The target is an MmcQ/YjbR family DNA-binding protein. Its binding site spans several strands, their adjoining loops and a helix, and mixes tryptophans with arginines.

Target sequence: MLPGTIAGAHMGNPDFRVGGRIYATLWVEEERIVLRLVPEQQALLIEAEPDLFAPVPGAWGRRGWTNLDLPEADEETLRGALLAAWQATAPPNLVAAQEPA

The starting design is an 82-residue minibinder: SRRIRRLRNEAAKLAYIEFVNNGVERPEELMPLVLDLENIDFEEVERGLKERGVPEGLVKDVVSSLRANKRELERIKREEAQ

This is the structural model for those sequences.
Amino acid sequence: MLPGTIAGAHMGNPDFRVGGRIYATLWVEEERIVLRLVPEQQALLIEAEPDLFAPVPGAWGRRGWTNLDLPEADEETLRGALLAAWQATAPPNLVAAQEPA
Amino acid sequence: SRRIRRLRNEAAKLAYIEFVNNGVERPEELMPLVLDLENIDFEEVERGLKERGVPEGLVKDVVSSLRANKRELERIKREEAQ
């Protein structure tokens, strides 16, 4: 679990929070992770793996909310996406303390 | 239909997330305003959110996103009726 992450739930869906904000949630019925990315990073992931990543429709997607299709994702892709979402949402001092690169 | 139910549920879940991430207390108490996308009254939603103390910027963002989802929901309904 990434630093400062607290596991929660809403409407029957697990979520992950840092600094009181949700950065990722599991939509169980849809078999998807929904995660918030910096829009530039969202665009890069969608371009690289368009079968796995798609923006959430509408204004939410334009703000970086992104669908990741779980059945097709490998562990490396999932781990990297969760790290990116955590980095986009976590308080800057926490991100700086975690930064190895 | 399944597509319509999915759009409705997605809109509600994302609205909830927006409330949490912007520091709204007891976001579940706001959910009755946004759960029924098919019959939503956007003026009532806007008024109800403001009455509960939701900042104007967040109200506009949430309503704008709900309108986009409603537009897509209506498009799907027309497709299925044809």

Binder helix 1 lies across target Trp27, Ile22, Trp65 and Trp60, while helix 4 meets target Trp60 and Arg63. All structures and effects on binding here are computed predictions, with nothing measured. Every substitution is made in the binder, on the running best.

Trial 1 changes lysine 13 to aspartate and asparagine 21 to aspartate, both in helix 1, and predicted binding is about the same. Asp13 trades a salt bridge with target Glu30 for a hydrogen bond to target His10. Asp21 pairs with target Arg21 and Arg36 but loses the hydrogen bond to the target's Ile22 backbone. Gains and losses may cancel, and neither substitution is kept.

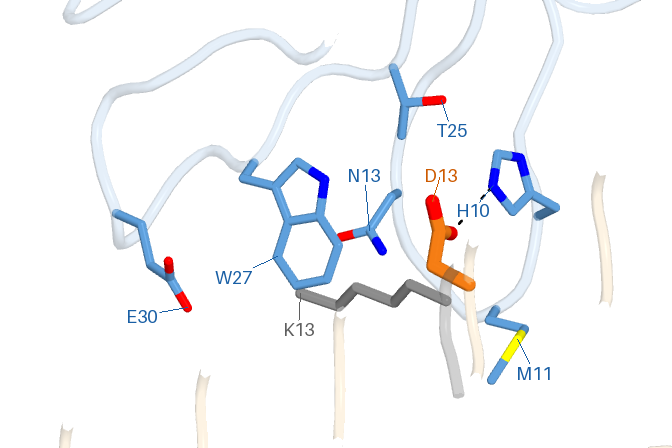
Lysine 13 (gray) to aspartate (orange), with target residues including His10, Trp27 and Glu30 in blue. In every panel, a dashed line is a polar contact in that particular model; the text goes by what most predictions agree on, which may be fewer bonds.

Trial 2 combines lysine 13 to aspartate with asparagine 21 to glutamate, and the calculation is again indifferent. The longer Glu21 reaches target Arg36 while keeping the backbone bond. However, binder Glu10 and Leu14 lose their packing against target Trp27, which may offset the new salt bridge.

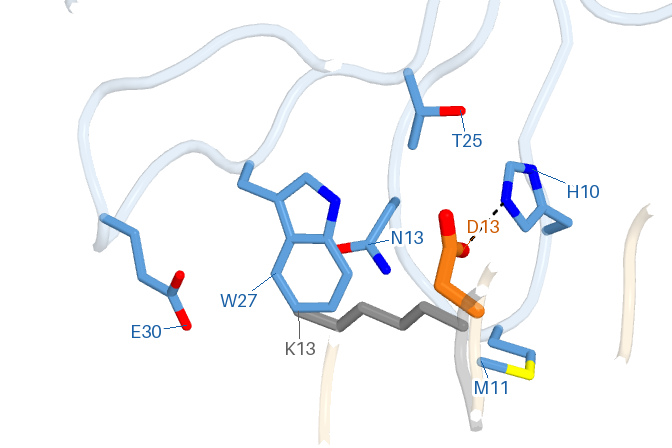
Lysine 13 to aspartate, near target His10, Met11 and Trp27.

Trial 3, leucine 14 to methionine in helix 1 and aspartate 61 to lysine in helix 4, leaves predicted binding essentially unchanged. Flexible Met14 adds contact with target Trp65, while Lys61 replaces a salt bridge to target Arg63 with an encounter between like charges. Either the effects balance or neither matters much.

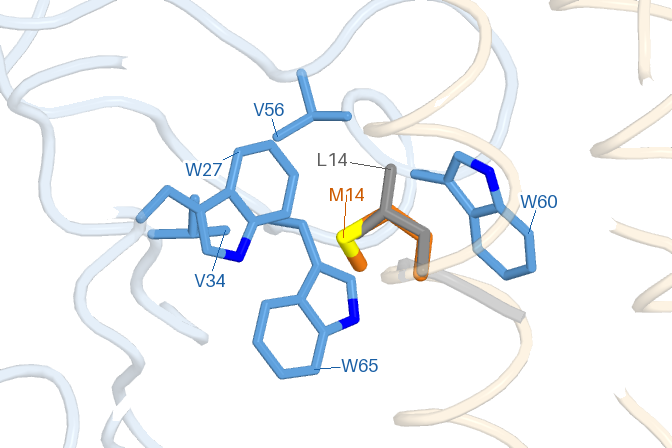
Leucine 14 to methionine, among target Trp27, Trp60 and Trp65.

In trial 4, asparagine 21 to aspartate with aspartate 61 to glutamate is disfavored by the calculation. Glu61 keeps the salt bridge to target Arg63 but stops packing against it, and Asp21 again exchanges its backbone bond for arginine pairing. Other trials tolerate similar losses, so the contacts do not clearly explain this result.

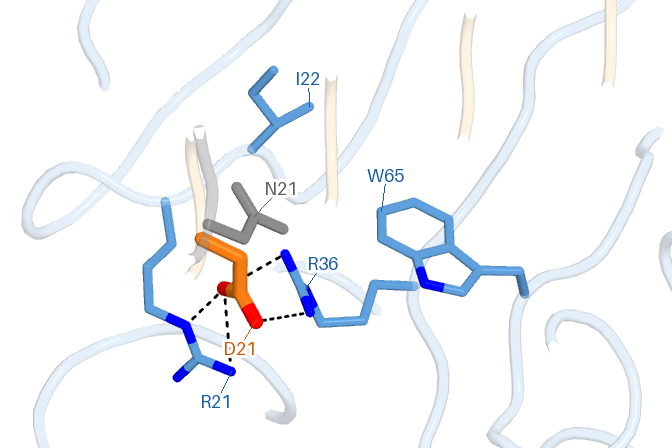
Asparagine 21 to aspartate, beside target Arg21, Ile22 and Arg36.

Trial 5 changes lysine 13 to asparagine and alanine 68 to glutamate, and the design is predicted to bind more tightly. Binder Asn13 hydrogen-bonds to target His10 while staying against Met11 and Trp27. In helix 4, where Ala68 has no consistent partner, Glu68 forms a salt bridge with target Arg62 and a hydrogen bond to the target's Ala59 backbone. That added anchor is a plausible cause, though neither substitution is tested alone. Both enter the running best.

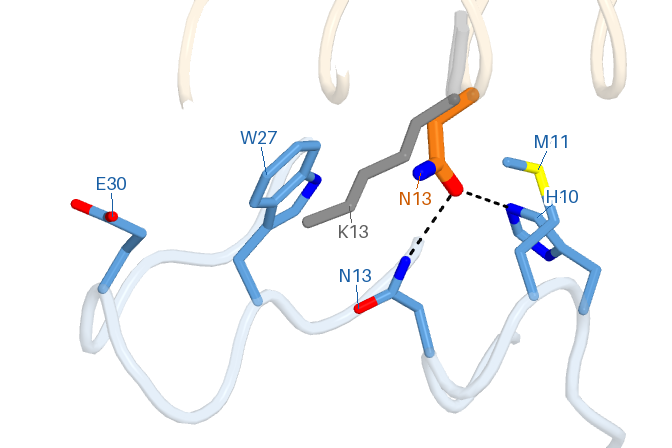
Lysine 13 to asparagine, with target His10, Met11 and Trp27.

Trial 6, aspartate 61 to glycine, makes no real difference to the calculation. With the side chain gone, the salt bridge to target Arg63 disappears and only a glancing contact remains. This suggests that the ion pair contributes little, as is common near solvent. Asp61 stays.

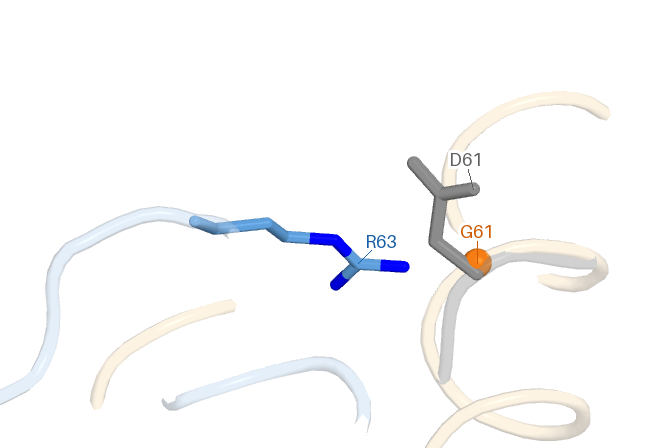
Aspartate 61 to glycine, opposite target Arg63.

Trial 7 takes glutamate 10 to proline and glutamate 18 to glutamine in helix 1, and predicted binding holds level. Salt bridges to target Arg32 and Arg63 go, but packing against target Trp27 and Trp60 survives. New contacts elsewhere, such as binder Leu35 with target Met11, may compensate. Neither substitution is carried forward.

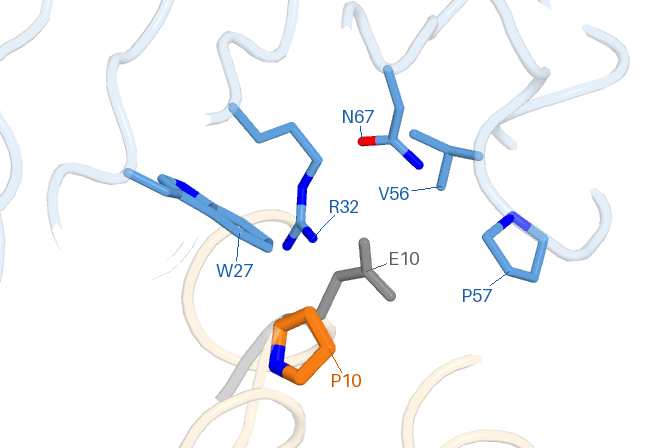
Glutamate 10 to proline, near target Trp27 and Arg32.

In trial 8, tyrosine 16 to leucine is favored by the calculation. On helix 1, the tyrosine rests against target His10, whereas leucine touches both His10 and Met11. A compact aliphatic side chain probably fits better beside the methionine, and neighboring binder Ile17 also gains contact with target Thr25. Leu16 joins the running best.

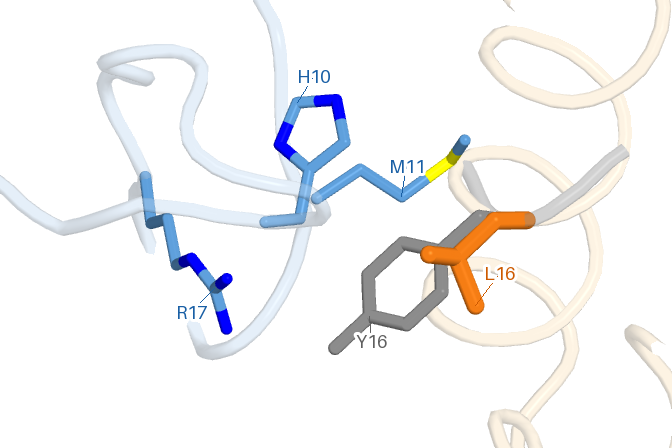
Tyrosine 16 to leucine, with target His10, Met11 and Arg17.

Trial 9 changes leucine 14 to glutamine and isoleucine 17 to threonine, giving a design predicted to bind more tightly. Gln14 gives up target Val56 but still lies against Trp60 and Trp65. Thr17 keeps contact with target Ile22 and Trp65 and adds a hydrogen bond to His10. The middle of helix 1 therefore seems to suit polar side chains that can also pack. The credit belongs to the pair, and both are kept.

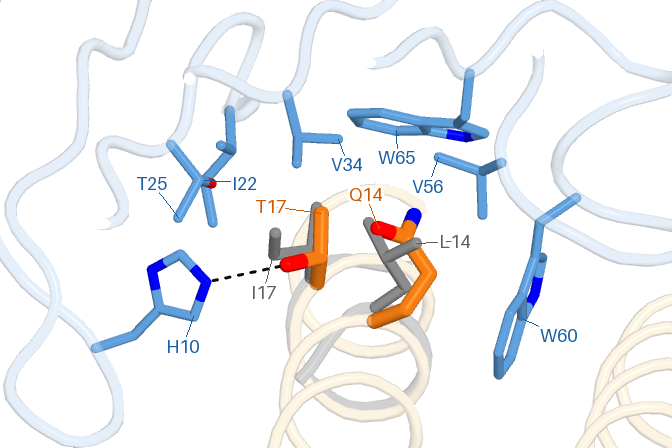
Isoleucine 17 to threonine and leucine 14 to glutamine, with target His10, Ile22, Trp60 and Trp65.

Trial 10, arginine 6 to lysine with asparagine 21 to tyrosine, is strongly disfavored by the calculation. Lys6, early in helix 1, loses the salt bridge to target Glu30 and sits near positively charged target Arg32. Tyr21 spreads over target Arg21, Arg36, Trp65 and Thr89 but forfeits the Ile22 backbone bond. Either charge repulsion or the loss of a well-placed amide could outweigh the broader contact.

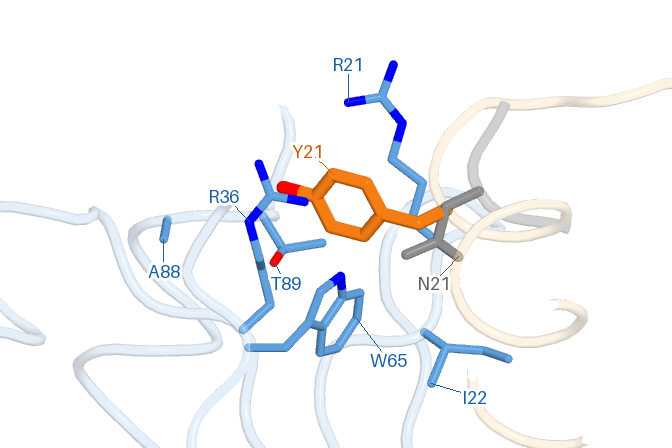
Asparagine 21 to tyrosine, among target Arg21, Arg36, Trp65 and Thr89.

Trial 11 changes threonine 17 to isoleucine and asparagine 21 to aspartate, and the design is predicted to bind much more weakly. Ile17 has no hydroxyl to offer target His10, and Asp21 loses the bond to target Ile22, despite gaining a salt bridge to Arg36. Binder Glu18 also loses its hydrogen bond to target Trp65. These bonds may matter collectively, but the substitutions cannot be separated.

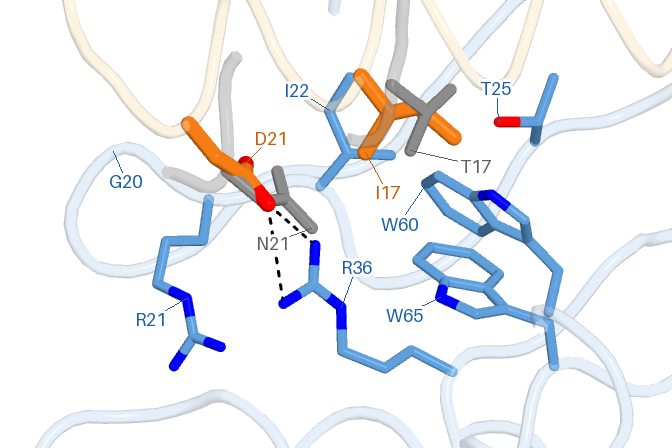
Threonine 17 to isoleucine and asparagine 21 to aspartate, near target Ile22, Arg36 and Trp65.

In trial 12, glutamine 14 to lysine is heavily disfavored by the calculation. Lys14 retains target Trp60 but loses Trp65. Leucine, methionine and glutamine are all accommodated here and all uncharged, so the likely problem is placing a positive charge in this sheltered part of an arginine-rich site.

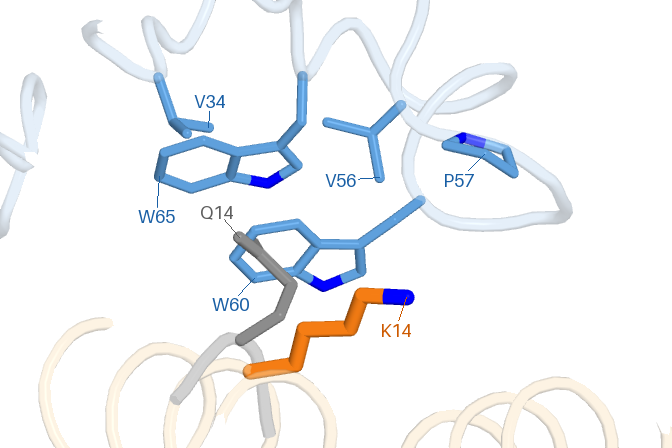
Glutamine 14 to lysine, beside target Trp60 and Trp65.

With arginine 6 to tyrosine and asparagine 13 to leucine, the design in trial 13 is predicted to bind more weakly. Leu13 packs widely but cannot reproduce the hydrogen bonds to target His10 and the target's own Asn13. Tyr6 gives up the salt bridge to target Glu30 and hydrogen-bonds to target Arg32, which loses its pairing with binder Glu10. The added packing apparently fails to repay these polar losses.

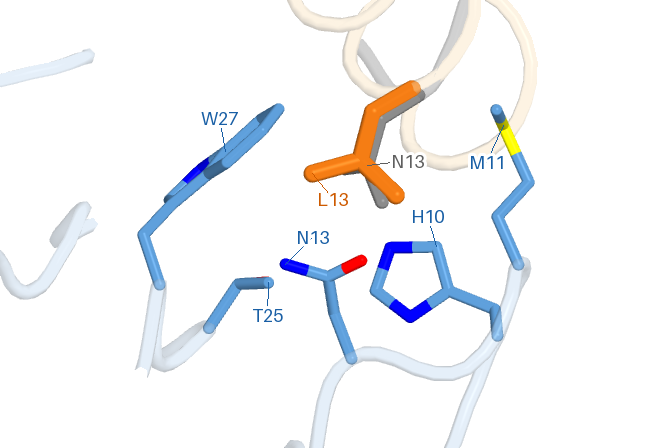
Asparagine 13 to leucine, with target His10, Met11, Asn13, Thr25 and Trp27.

Trial 14 pairs alanine 11 to isoleucine with leucine 16 to asparagine, and the calculation strongly disfavors it. Ile11 presses against target Trp60, which alanine only grazes, and Asn16 still touches target His10 and Met11. The contacts alone do not explain the drop. Crowding at position 11 and a poor polar match at position 16 are both possible.

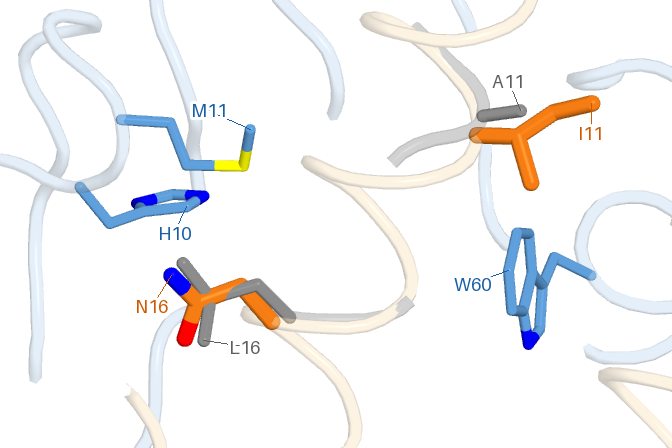
Leucine 16 to asparagine and alanine 11 to isoleucine, with target His10, Met11 and Trp60.

Trial 15, glutamate 18 to glutamine alone, is predicted to bind far more weakly. Gln18 stays against target Trp60 but loses the hydrogen bond to Trp65, and binder residues 13, 14 and 17 lose contacts too. The same substitution is tolerated within the pair in trial 7, where the replaced glutamate bridges to target Arg63. The carboxylate, a strong acceptor for an indole NH, seems to matter once it engages Trp65.

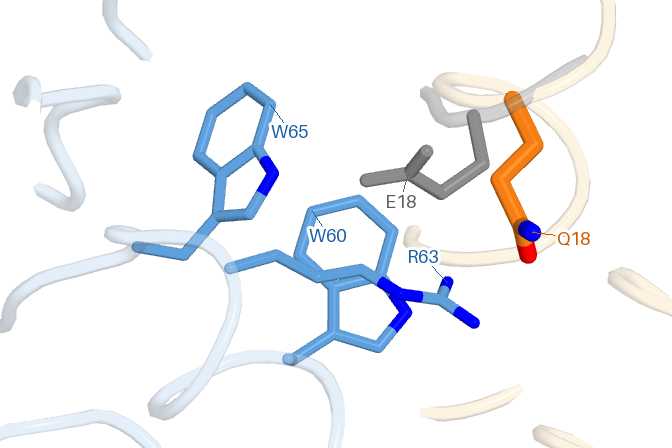
Glutamate 18 to glutamine, near target Trp60, Arg63 and Trp65.

Trial 16, asparagine 13 to serine, is roughly neutral in the calculation. Serine preserves the hydrogen bond to target His10 and contact with Trp27, while letting go of target Met11 and Asn13. Binder Thr17 loses its His10 bond as well, so that bond appears dispensable here. A small polar residue seems sufficient at position 13, though the running best keeps asparagine.

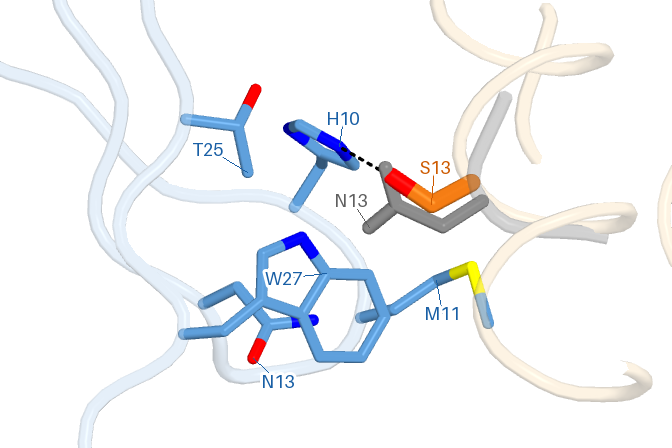
Asparagine 13 to serine, beside target His10, Asn13 and Trp27.

In trial 17, serine 65 to alanine in helix 4 is favored by the calculation. Serine hydrogen-bonds to the backbone of target Ala59 and Trp60, whereas alanine simply rests against Trp60. Losing bonds does not explain a gain, but alanine is cheaper to bury and a better helix former, and either property could help. Ala65 is kept.

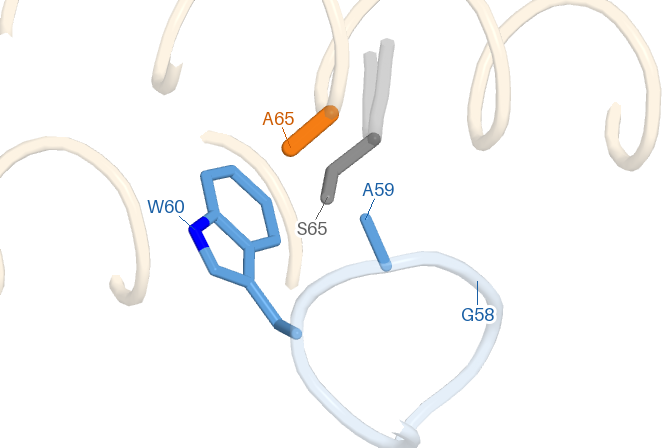
Serine 65 to alanine, with target Gly58, Ala59 and Trp60.

Trial 18 changes glutamate 10 to asparagine and glutamate 68 to aspartate, with little effect on predicted binding. Asn10 holds target Arg32 through a hydrogen bond in place of a salt bridge. The shorter Asp68 still reaches target Arg62 and the Ala59 backbone. Keeping the main partners probably accounts for the tie, and neither substitution is adopted.

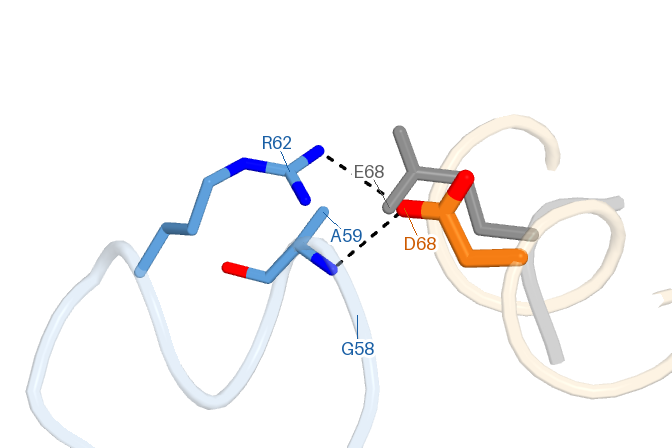
Glutamate 68 to aspartate, near target Gly58, Ala59 and Arg62.

The overall best is the design from trial 17, which is predicted to bind far more tightly than the start and has a confidently modelled interface. It carries Asn13, Gln14, Leu16, Thr17, Ala65 and Glu68.

Final sequence: SRRIRRLRNEAANQALTEFVNNGVERPEELMPLVLDLENIDFEEVERGLKERGVPEGLVKDVVSALRENKRELERIKREEAQ

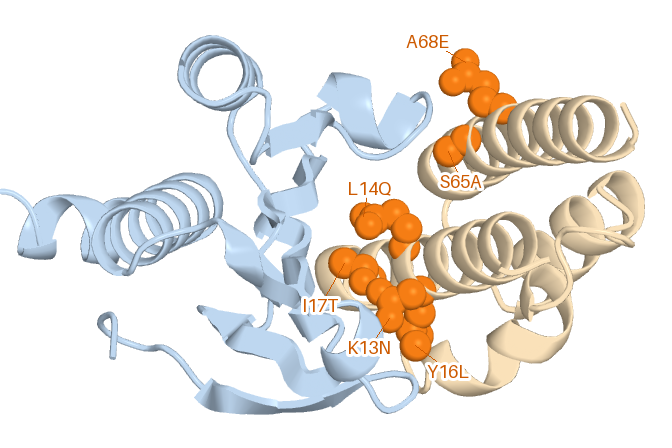
The final complex, with the target pale blue, the binder pale orange and side chains that differ from the start as orange spheres.

Against this target, the predictions favor a helix 1 that combines packing with well-placed hydrogen bonds. Binder position 13 suits a small polar residue facing target His10, and position 16 suits leucine against target His10 and Met11. Uncharged Gln14 and Thr17 work as a pair over target Trp60, Trp65 and Ile22. In that setting, position 18 is best as glutamate bonded to target Trp65. Asparagine at 21 engages the target's Ile22 backbone, and no variant replacing it comes out ahead.

On helix 4, the predictions favor alanine at 65 against target Trp60 and support an acidic residue at 68 near target Arg62. Binder positions 10 and 61 are more forgiving. The clearest things to avoid are lysine at 14 and glutamine at 18 once Trp65 is engaged. Paired trials also caution against trading hydrogen bonds for bulk at 13 or 21 while replacing Arg6, and against combining a larger residue at 11 with a polar one at 16.